Client: The target is a DUF370 domain-containing protein from Bacillota: MMYLPIGGDMAVRTKAIVGIFDLDNTTTSRHTRQFLQLAEQEGQVVSAAEDLPKAFLLTSEYGLPRVYLTQFNAATLEKRLHISER

The starting minibinder is: SAVINEKRFARALKNAIEKKDATAVLTYLKAFALASGMDRIIDILAKNDRSPRFARKLIRVLAKKAAKGEEELLRFVQSPEGLRELERISREVN

The two are predicted to dock like this:
Amino acid sequence: MMYLPIGGDMAVRTKAIVGIFDLDNTTTSRHTRQFLQLAEQEGQVVSAAEDLPKAFLLTSEYGLPRVYLTQFNAATLEKRLHISER
Amino acid sequence: SAVINEKRFARALKNAIEKKDATAVLTYLKAFALASGMDRIIDILAKNDRSPRFARKLIRVLAKKAAKGEEELLRFVQSPEGLRELERISREVN
């Protein structure tokens, strides 16, 4: 799989994915909120979620970071990546 | 919870350091801090460190903060003061 679908008719390159972060366990992580606020301020955020996102992916293209918000949870995305890499 | 691809993280961080992109460097460090203990960042960088002088100086600064505790390092990389320090280091070794 060269691209991972993340909703909103968007897909990200699997090789560019640095990490997948869960937002379902959002019992008020101050650090996660601060991270997303700064990333949005820096123009790094792209949303594929129409509603409350359940996860975000951090990607890197030639060192340039992007943060993709998605309605798919992190476990689903991890399984899809793990299966496709076998 | 979070999952990080350590090889891609190290490559992404190295590329950002080589471009002297302090904003990207901090984005990667802050994201990794959300996923893992800051001790892991130092270990990963040490395994992949064939970096220029900037990367070595950055590792020393991060290791010093990590020795004071995980929360202290996280606060540093998320603060305006931390951003200015990393940018200063980038300019110094260039």

Consultant: All structures and binding effects here are predictions, so experiments might show something different.

Client: Which better describes the p.Ser36Arg mutant: a stronger binder than the starting design, or a weaker one?

Consultant: A stronger one, by prediction, so it becomes the running best. Neither residue at this helix 2 position keeps a contact with the target, so the effect may be indirect. Elsewhere, binder Arg8 gains a salt bridge with target Glu85, and binder Glu71 a hydrogen bond to target His31.

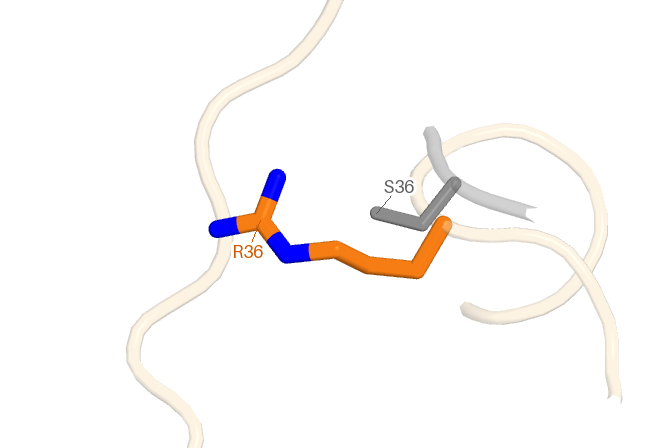
The p.Ser36Arg site, old side chain gray and new orange, with no target residue (otherwise blue) near enough to draw. Each close-up shows one of several predicted models, with close polar atoms joined by dashes; the discussion ignores those that don't recur across predictions.

Client: Is the interaction likely to be reinforced by p.Arg8Val?

Consultant: No, it is predicted to be undermined. In helix 1, arginine hydrogen-bonds to the backbone of target Thr14, Lys15 and Ile17 and pairs with Glu85. Valine rests against target Ile17 and Val18 but cannot supply those polar links.

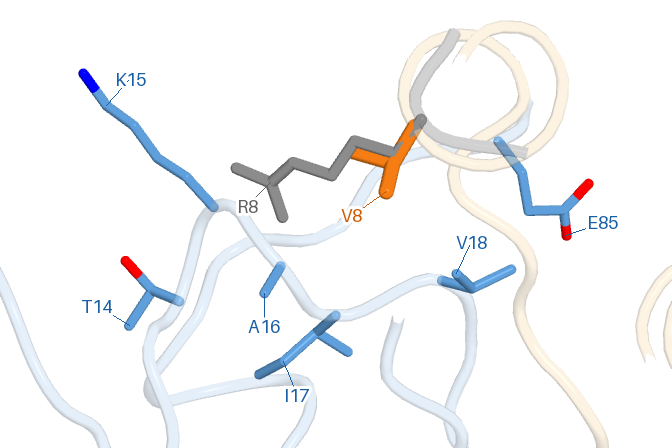
The p.Arg8Val site with target Thr14 through Val18 and Glu85.

Client: What does p.Leu74Ala do to affinity?

Consultant: It reduces predicted affinity. The helix 5 leucine lies against target His31, and alanine seems too short to reach it. Binder Glu71 also loses its hydrogen bond to that histidine.

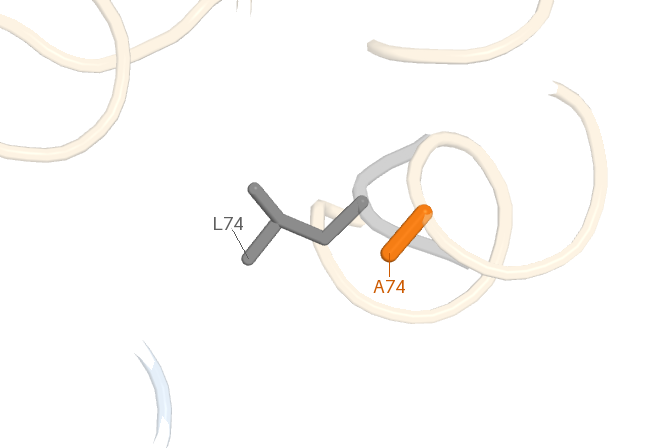
The p.Leu74Ala site, with the old binder laid onto the new pose.

Client: Does the p.Asn5Leu mutant bind more tightly than the running best?

Consultant: No, about as tightly in the model, so Asn5 stays. Both loop residues make a backbone hydrogen bond with target Val18. Leucine adds packing against target Ile17 and Val18, perhaps offset by binder Arg8 losing its bond to target Lys15.

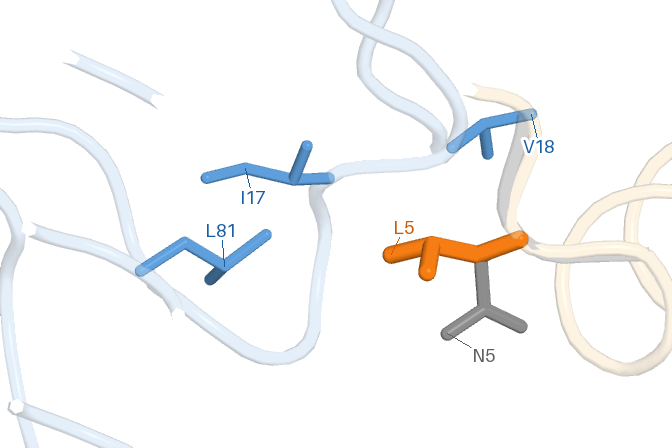
The p.Asn5Leu site with target Ile17, Val18 and Leu81.

Client: Is the p.Ala31Phe mutant a weaker or stronger partner?

Consultant: Weaker, the prediction suggests. This helix 2 alanine sits against target Phe21 and Phe35. Phenylalanine also reaches target Phe56 and Leu58, but binder Thr27 loses touch with Phe35. The ring suits these hydrophobic surroundings chemically, yet may disturb the helix's fit.

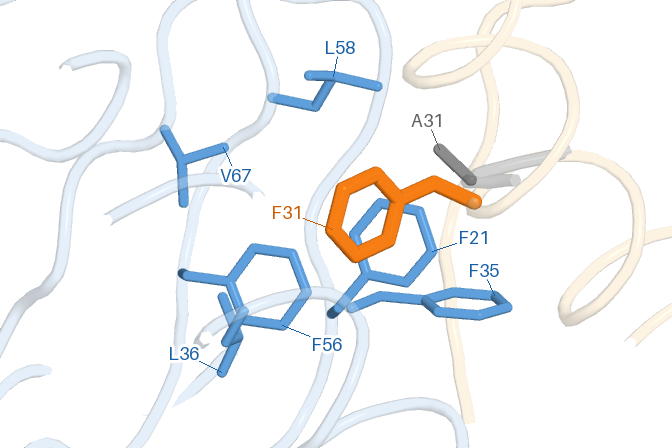
The p.Ala31Phe site with target Phe21, Phe35, Phe56 and Leu58.

Client: For p.Ala31Tyr, what is the direction of any change in binding?

Consultant: Steeply downward, as computed. Tyrosine keeps alanine's partners and adds target Phe56, Leu58 and Val67, while binder Thr23 parts from target Glu42 and binder Thr27 loses its hydrogen bond to target Gln44. A hydroxyl among oily side chains may compound the crowding.

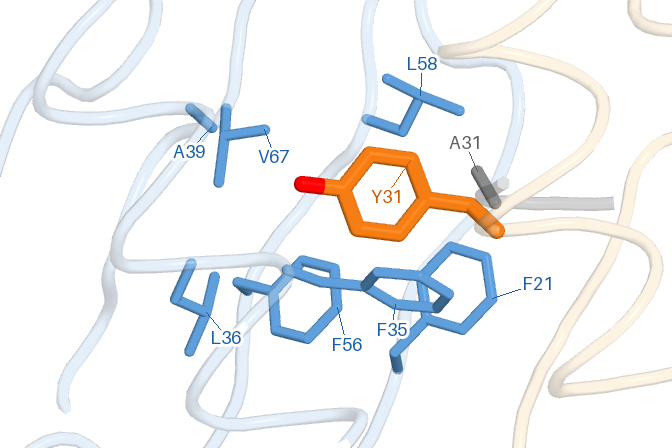
The p.Ala31Tyr site with target Phe21, Phe35, Phe56, Leu58 and Val67.

Client: Which describes p.Glu71Leu: stronger than the running best, or weaker?

Consultant: Weaker, by prediction. The helix 5 glutamate forms a salt bridge with target Arg30 and a hydrogen bond to target His31. Uncharged leucine can make neither and finds no lasting contact in exchange.

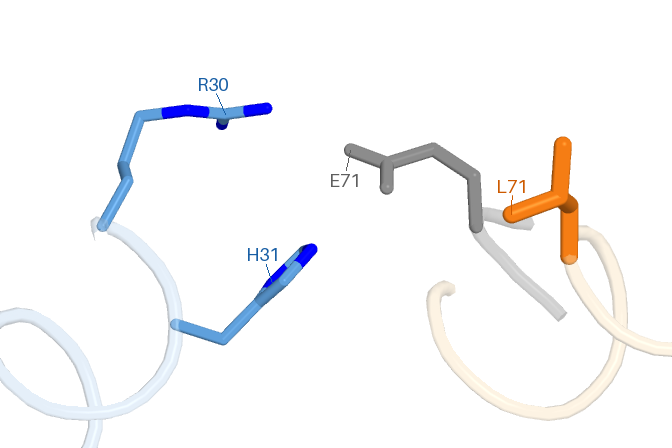
The p.Glu71Leu site with target Arg30 and His31.

Client: Is p.Ala12Val likely to reinforce the interaction?

Consultant: No, it is expected to undermine it. This helix 1 alanine only grazes target Val18, Ser60 and Gly63. Valine presses against the first two, but binder Lys19 loses its hydrogen bond to target Tyr62, and binder Tyr28 loses some packing. The added bulk may displace its neighbours.

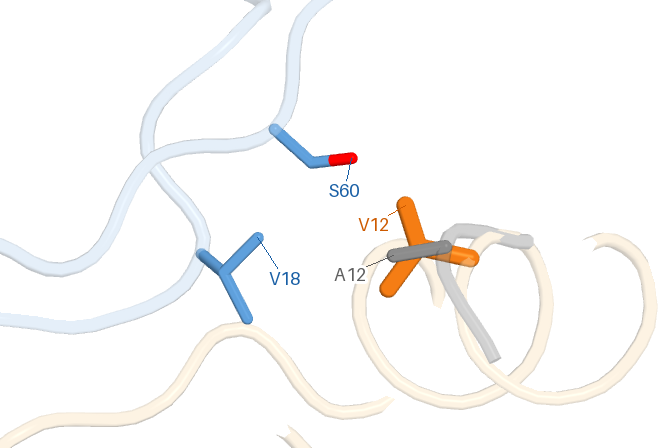
The p.Ala12Val site with target Val18 and Ser60.

Client: What does p.Ala24Thr do to affinity?

Consultant: It greatly reduces modelled affinity. Both residues meet target Pro65 from helix 2, but with threonine, the binder's Arg8, Lys19 and Thr23 lose contacts with target Glu85, Tyr62 and Glu42, respectively. There may be too little room for a branched side chain.

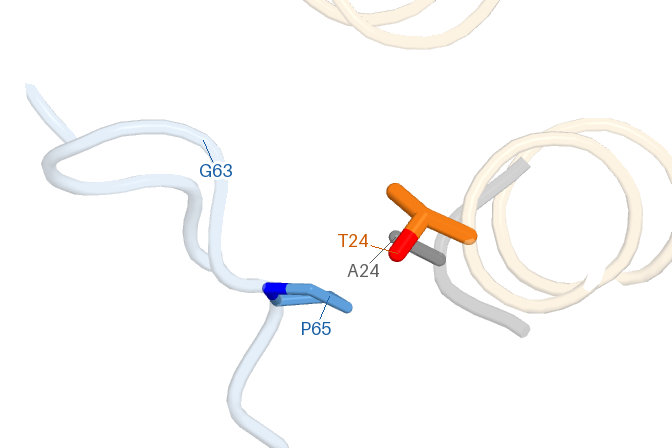
The p.Ala24Thr site with target Gly63 and Pro65.

Client: Does the p.Val3Tyr mutant bind more tightly than the running best?

Consultant: No, less tightly in the model. On the binder's strand, tyrosine retains valine's backbone bond with target Ile20 and contact with Glu78, adding packing against target Gly19, Ile20 and Leu81. However, binder Glu71 loses both polar links, so the local gain may cost fit elsewhere.

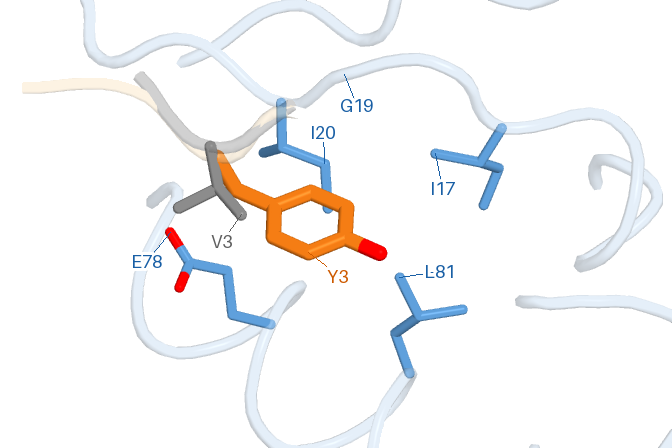
The p.Val3Tyr site with target Gly19, Ile20, Glu78 and Leu81.

Client: Is the p.Ala31Ile mutant a weaker or stronger partner?

Consultant: Much weaker, according to the prediction. Isoleucine extends beyond alanine's partners to target Phe56 and Leu58, but binder Leu34 separates from target Phe35, and binder Arg8 loses its salt bridge. Crowding is again plausible.

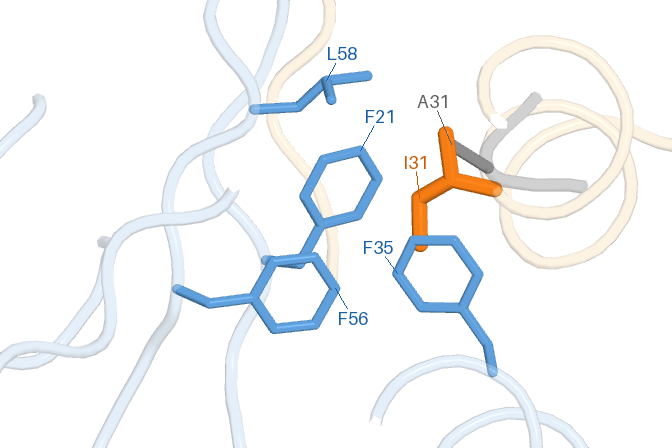
The p.Ala31Ile site with target Phe21, Phe35, Phe56 and Leu58.

Client: Which way, if any, does binding move with p.Ala31Leu?

Consultant: Downward: predicted binding deteriorates sharply. Leucine touches the same residues as isoleucine, while binder Thr23, Thr27 and Leu34 each lose packing. All four replacements suggest that space is limited, though size alone cannot explain why phenylalanine does the least harm.

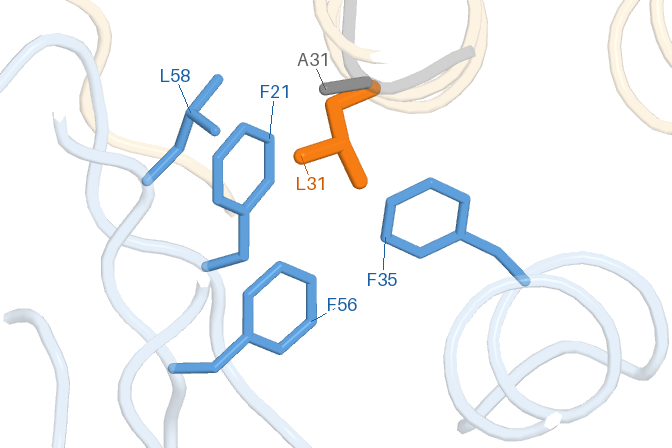
The p.Ala31Leu site with target Phe21, Phe35, Phe56 and Leu58.

Client: Which describes p.Ala16Leu: stronger than the running best, or weaker?

Consultant: Far weaker, as modelled. This helix 1 alanine skims target Gly63, and leucine merely brushes Gly63 and Pro65. Binder Tyr28 gains contacts, but binder Arg8 loses its salt bridge and Lys19 its hydrogen bond, suggesting that the helix shifts to accommodate leucine.

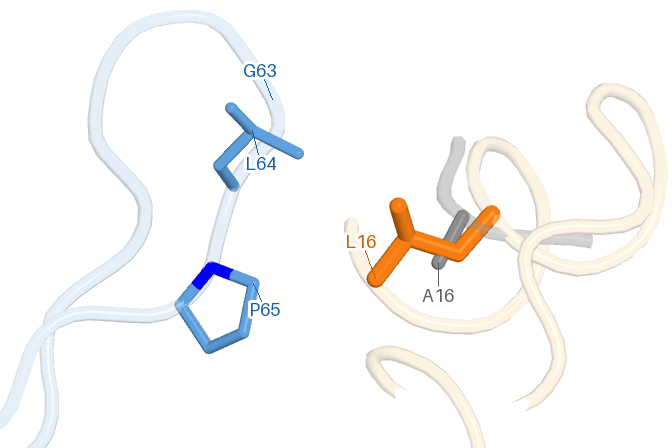
The p.Ala16Leu site with target Gly63, Leu64 and Pro65.

Client: Is the interaction likely to be reinforced by p.Ile42Phe?

Consultant: Yes, the prediction has it reinforced, and the mutation joins p.Ser36Arg in the running best. The helix 3 isoleucine has no stable target contact, whereas phenylalanine lies against target His31, Gln34 and Phe35. Its ring probably suits this partly aromatic patch. Binder Asp39 also gains a hydrogen bond to target His31, although binder Phe9 and Tyr28 lose some packing.

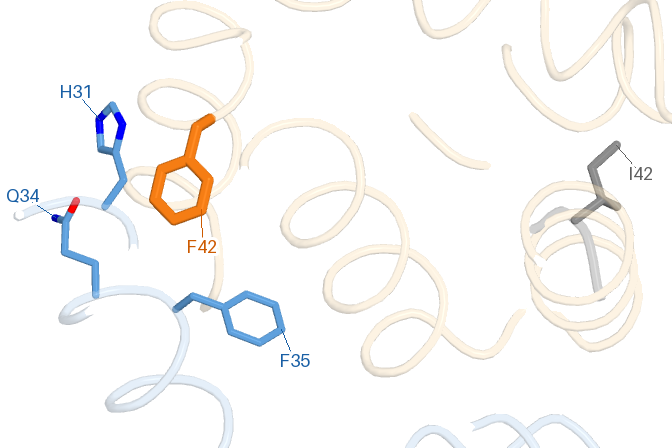
The p.Ile42Phe site with target His31, Gln34 and Phe35, the old binder laid onto the new pose.

Client: What does p.Arg8Leu do to affinity?

Consultant: It cuts computed affinity severely. Like valine, leucine touches target Ile17 and Val18 but gives up arginine's hydrogen bonds and salt bridge. Hydrophobic contact seems a poor substitute for that network.

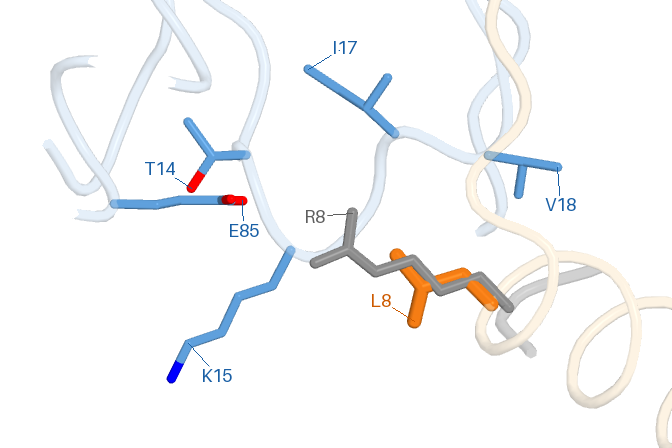
The p.Arg8Leu site with target Thr14, Lys15, Ile17, Val18 and Glu85.

Client: Does the p.Leu34Pro mutant bind more tightly than the running best?

Consultant: No, far less tightly, by prediction. Leucine nestles among target Phe21, His31, Thr32 and Phe35, while proline only grazes target Ser29, His31 and Thr32. Lacking a backbone amide hydrogen, proline may also distort helix 2.

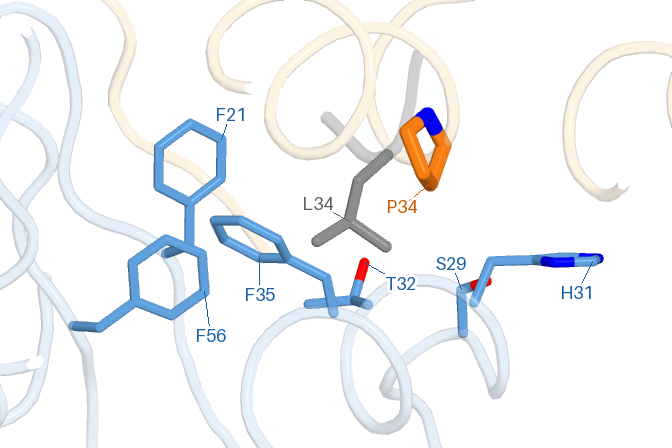
The p.Leu34Pro site with target Phe21, Ser29, His31, Thr32 and Phe35.

Client: Is the p.Arg50Glu mutant a weaker or stronger partner?

Consultant: Much weaker in the model. This loop arginine hardly reaches target Gln41, and glutamate holds no contact, so local contacts explain little. Binder Asp39 and Phe42 both lose target His31, possibly an indirect effect of reversing the charge.

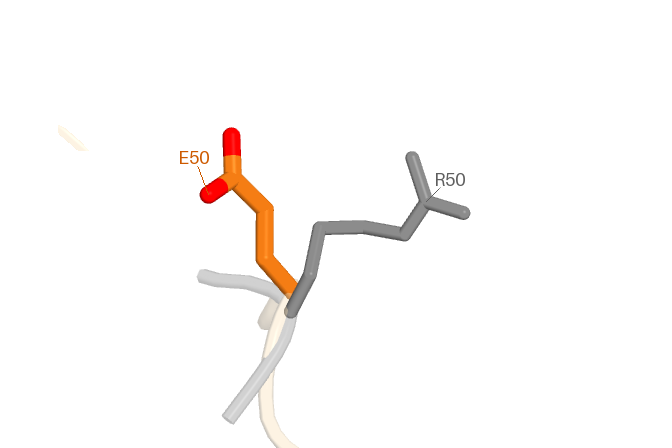
The p.Arg50Glu site, with the old binder laid onto the new pose.

Client: For p.Ser1Val, what is the direction of any change in binding?

Consultant: Downward: predicted binding deteriorates. Either residue at the binder's N-terminus makes a backbone hydrogen bond with target Asp22, and binder Tyr28 even regains target Leu58. The contacts do not explain the decline.

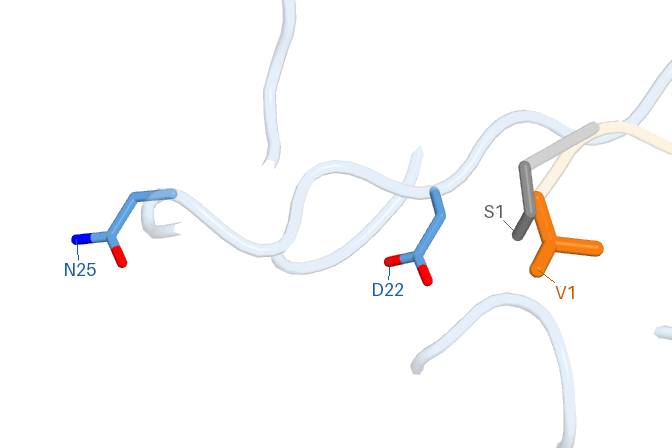
The p.Ser1Val site with target Asp22 and Asn25.

Client: Which design is best overall?

Consultant: The p.Ser36Arg+p.Ile42Phe mutant, predicted to bind far better than the start, with a confidently modelled interface: SAVINEKRFARALKNAIEKKDATAVLTYLKAFALARGMDRIFDILAKNDRSPRFARKLIRVLAKKAAKGEEELLRFVQSPEGLRELERISREVN

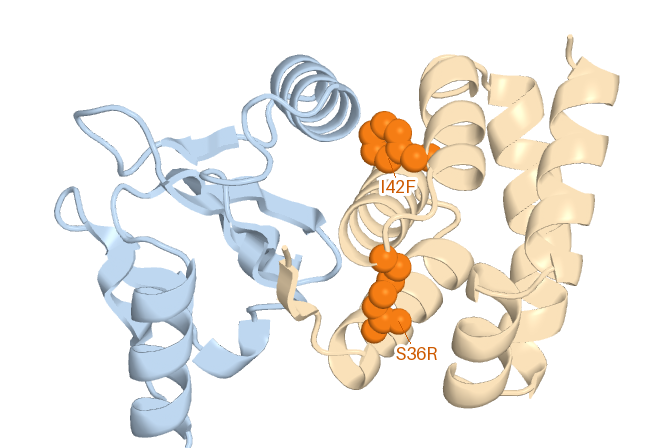
The final complex, target pale blue and binder pale orange, with binder Arg36 and Phe42 as orange spheres.

Client: What does this target want from a binder?

Consultant: The predictions favor backbone pairing from binder positions 1, 3 and 5 to target Asp22, Ile20 and Val18, with binder Arg8 linking to the target's backbone and Glu85. They favor hydrophobic binder Leu34 and aromatic Phe42 against target His31 and Phe35. Binder Arg36 and Arg50 seem to help indirectly. Acidic Glu71 and hydrophobic Leu74 matter in the binder before Phe42 arrives, though neither keeps a target contact in the final model.

They also favor keeping alanine at binder positions 12, 16, 24 and 31, where every larger residue tried fares worse, even when it touches more of the target. The other changes they argue against are hydrophobic replacements for Arg8, proline at 34, glutamate at 50, tyrosine at 3 and valine at 1.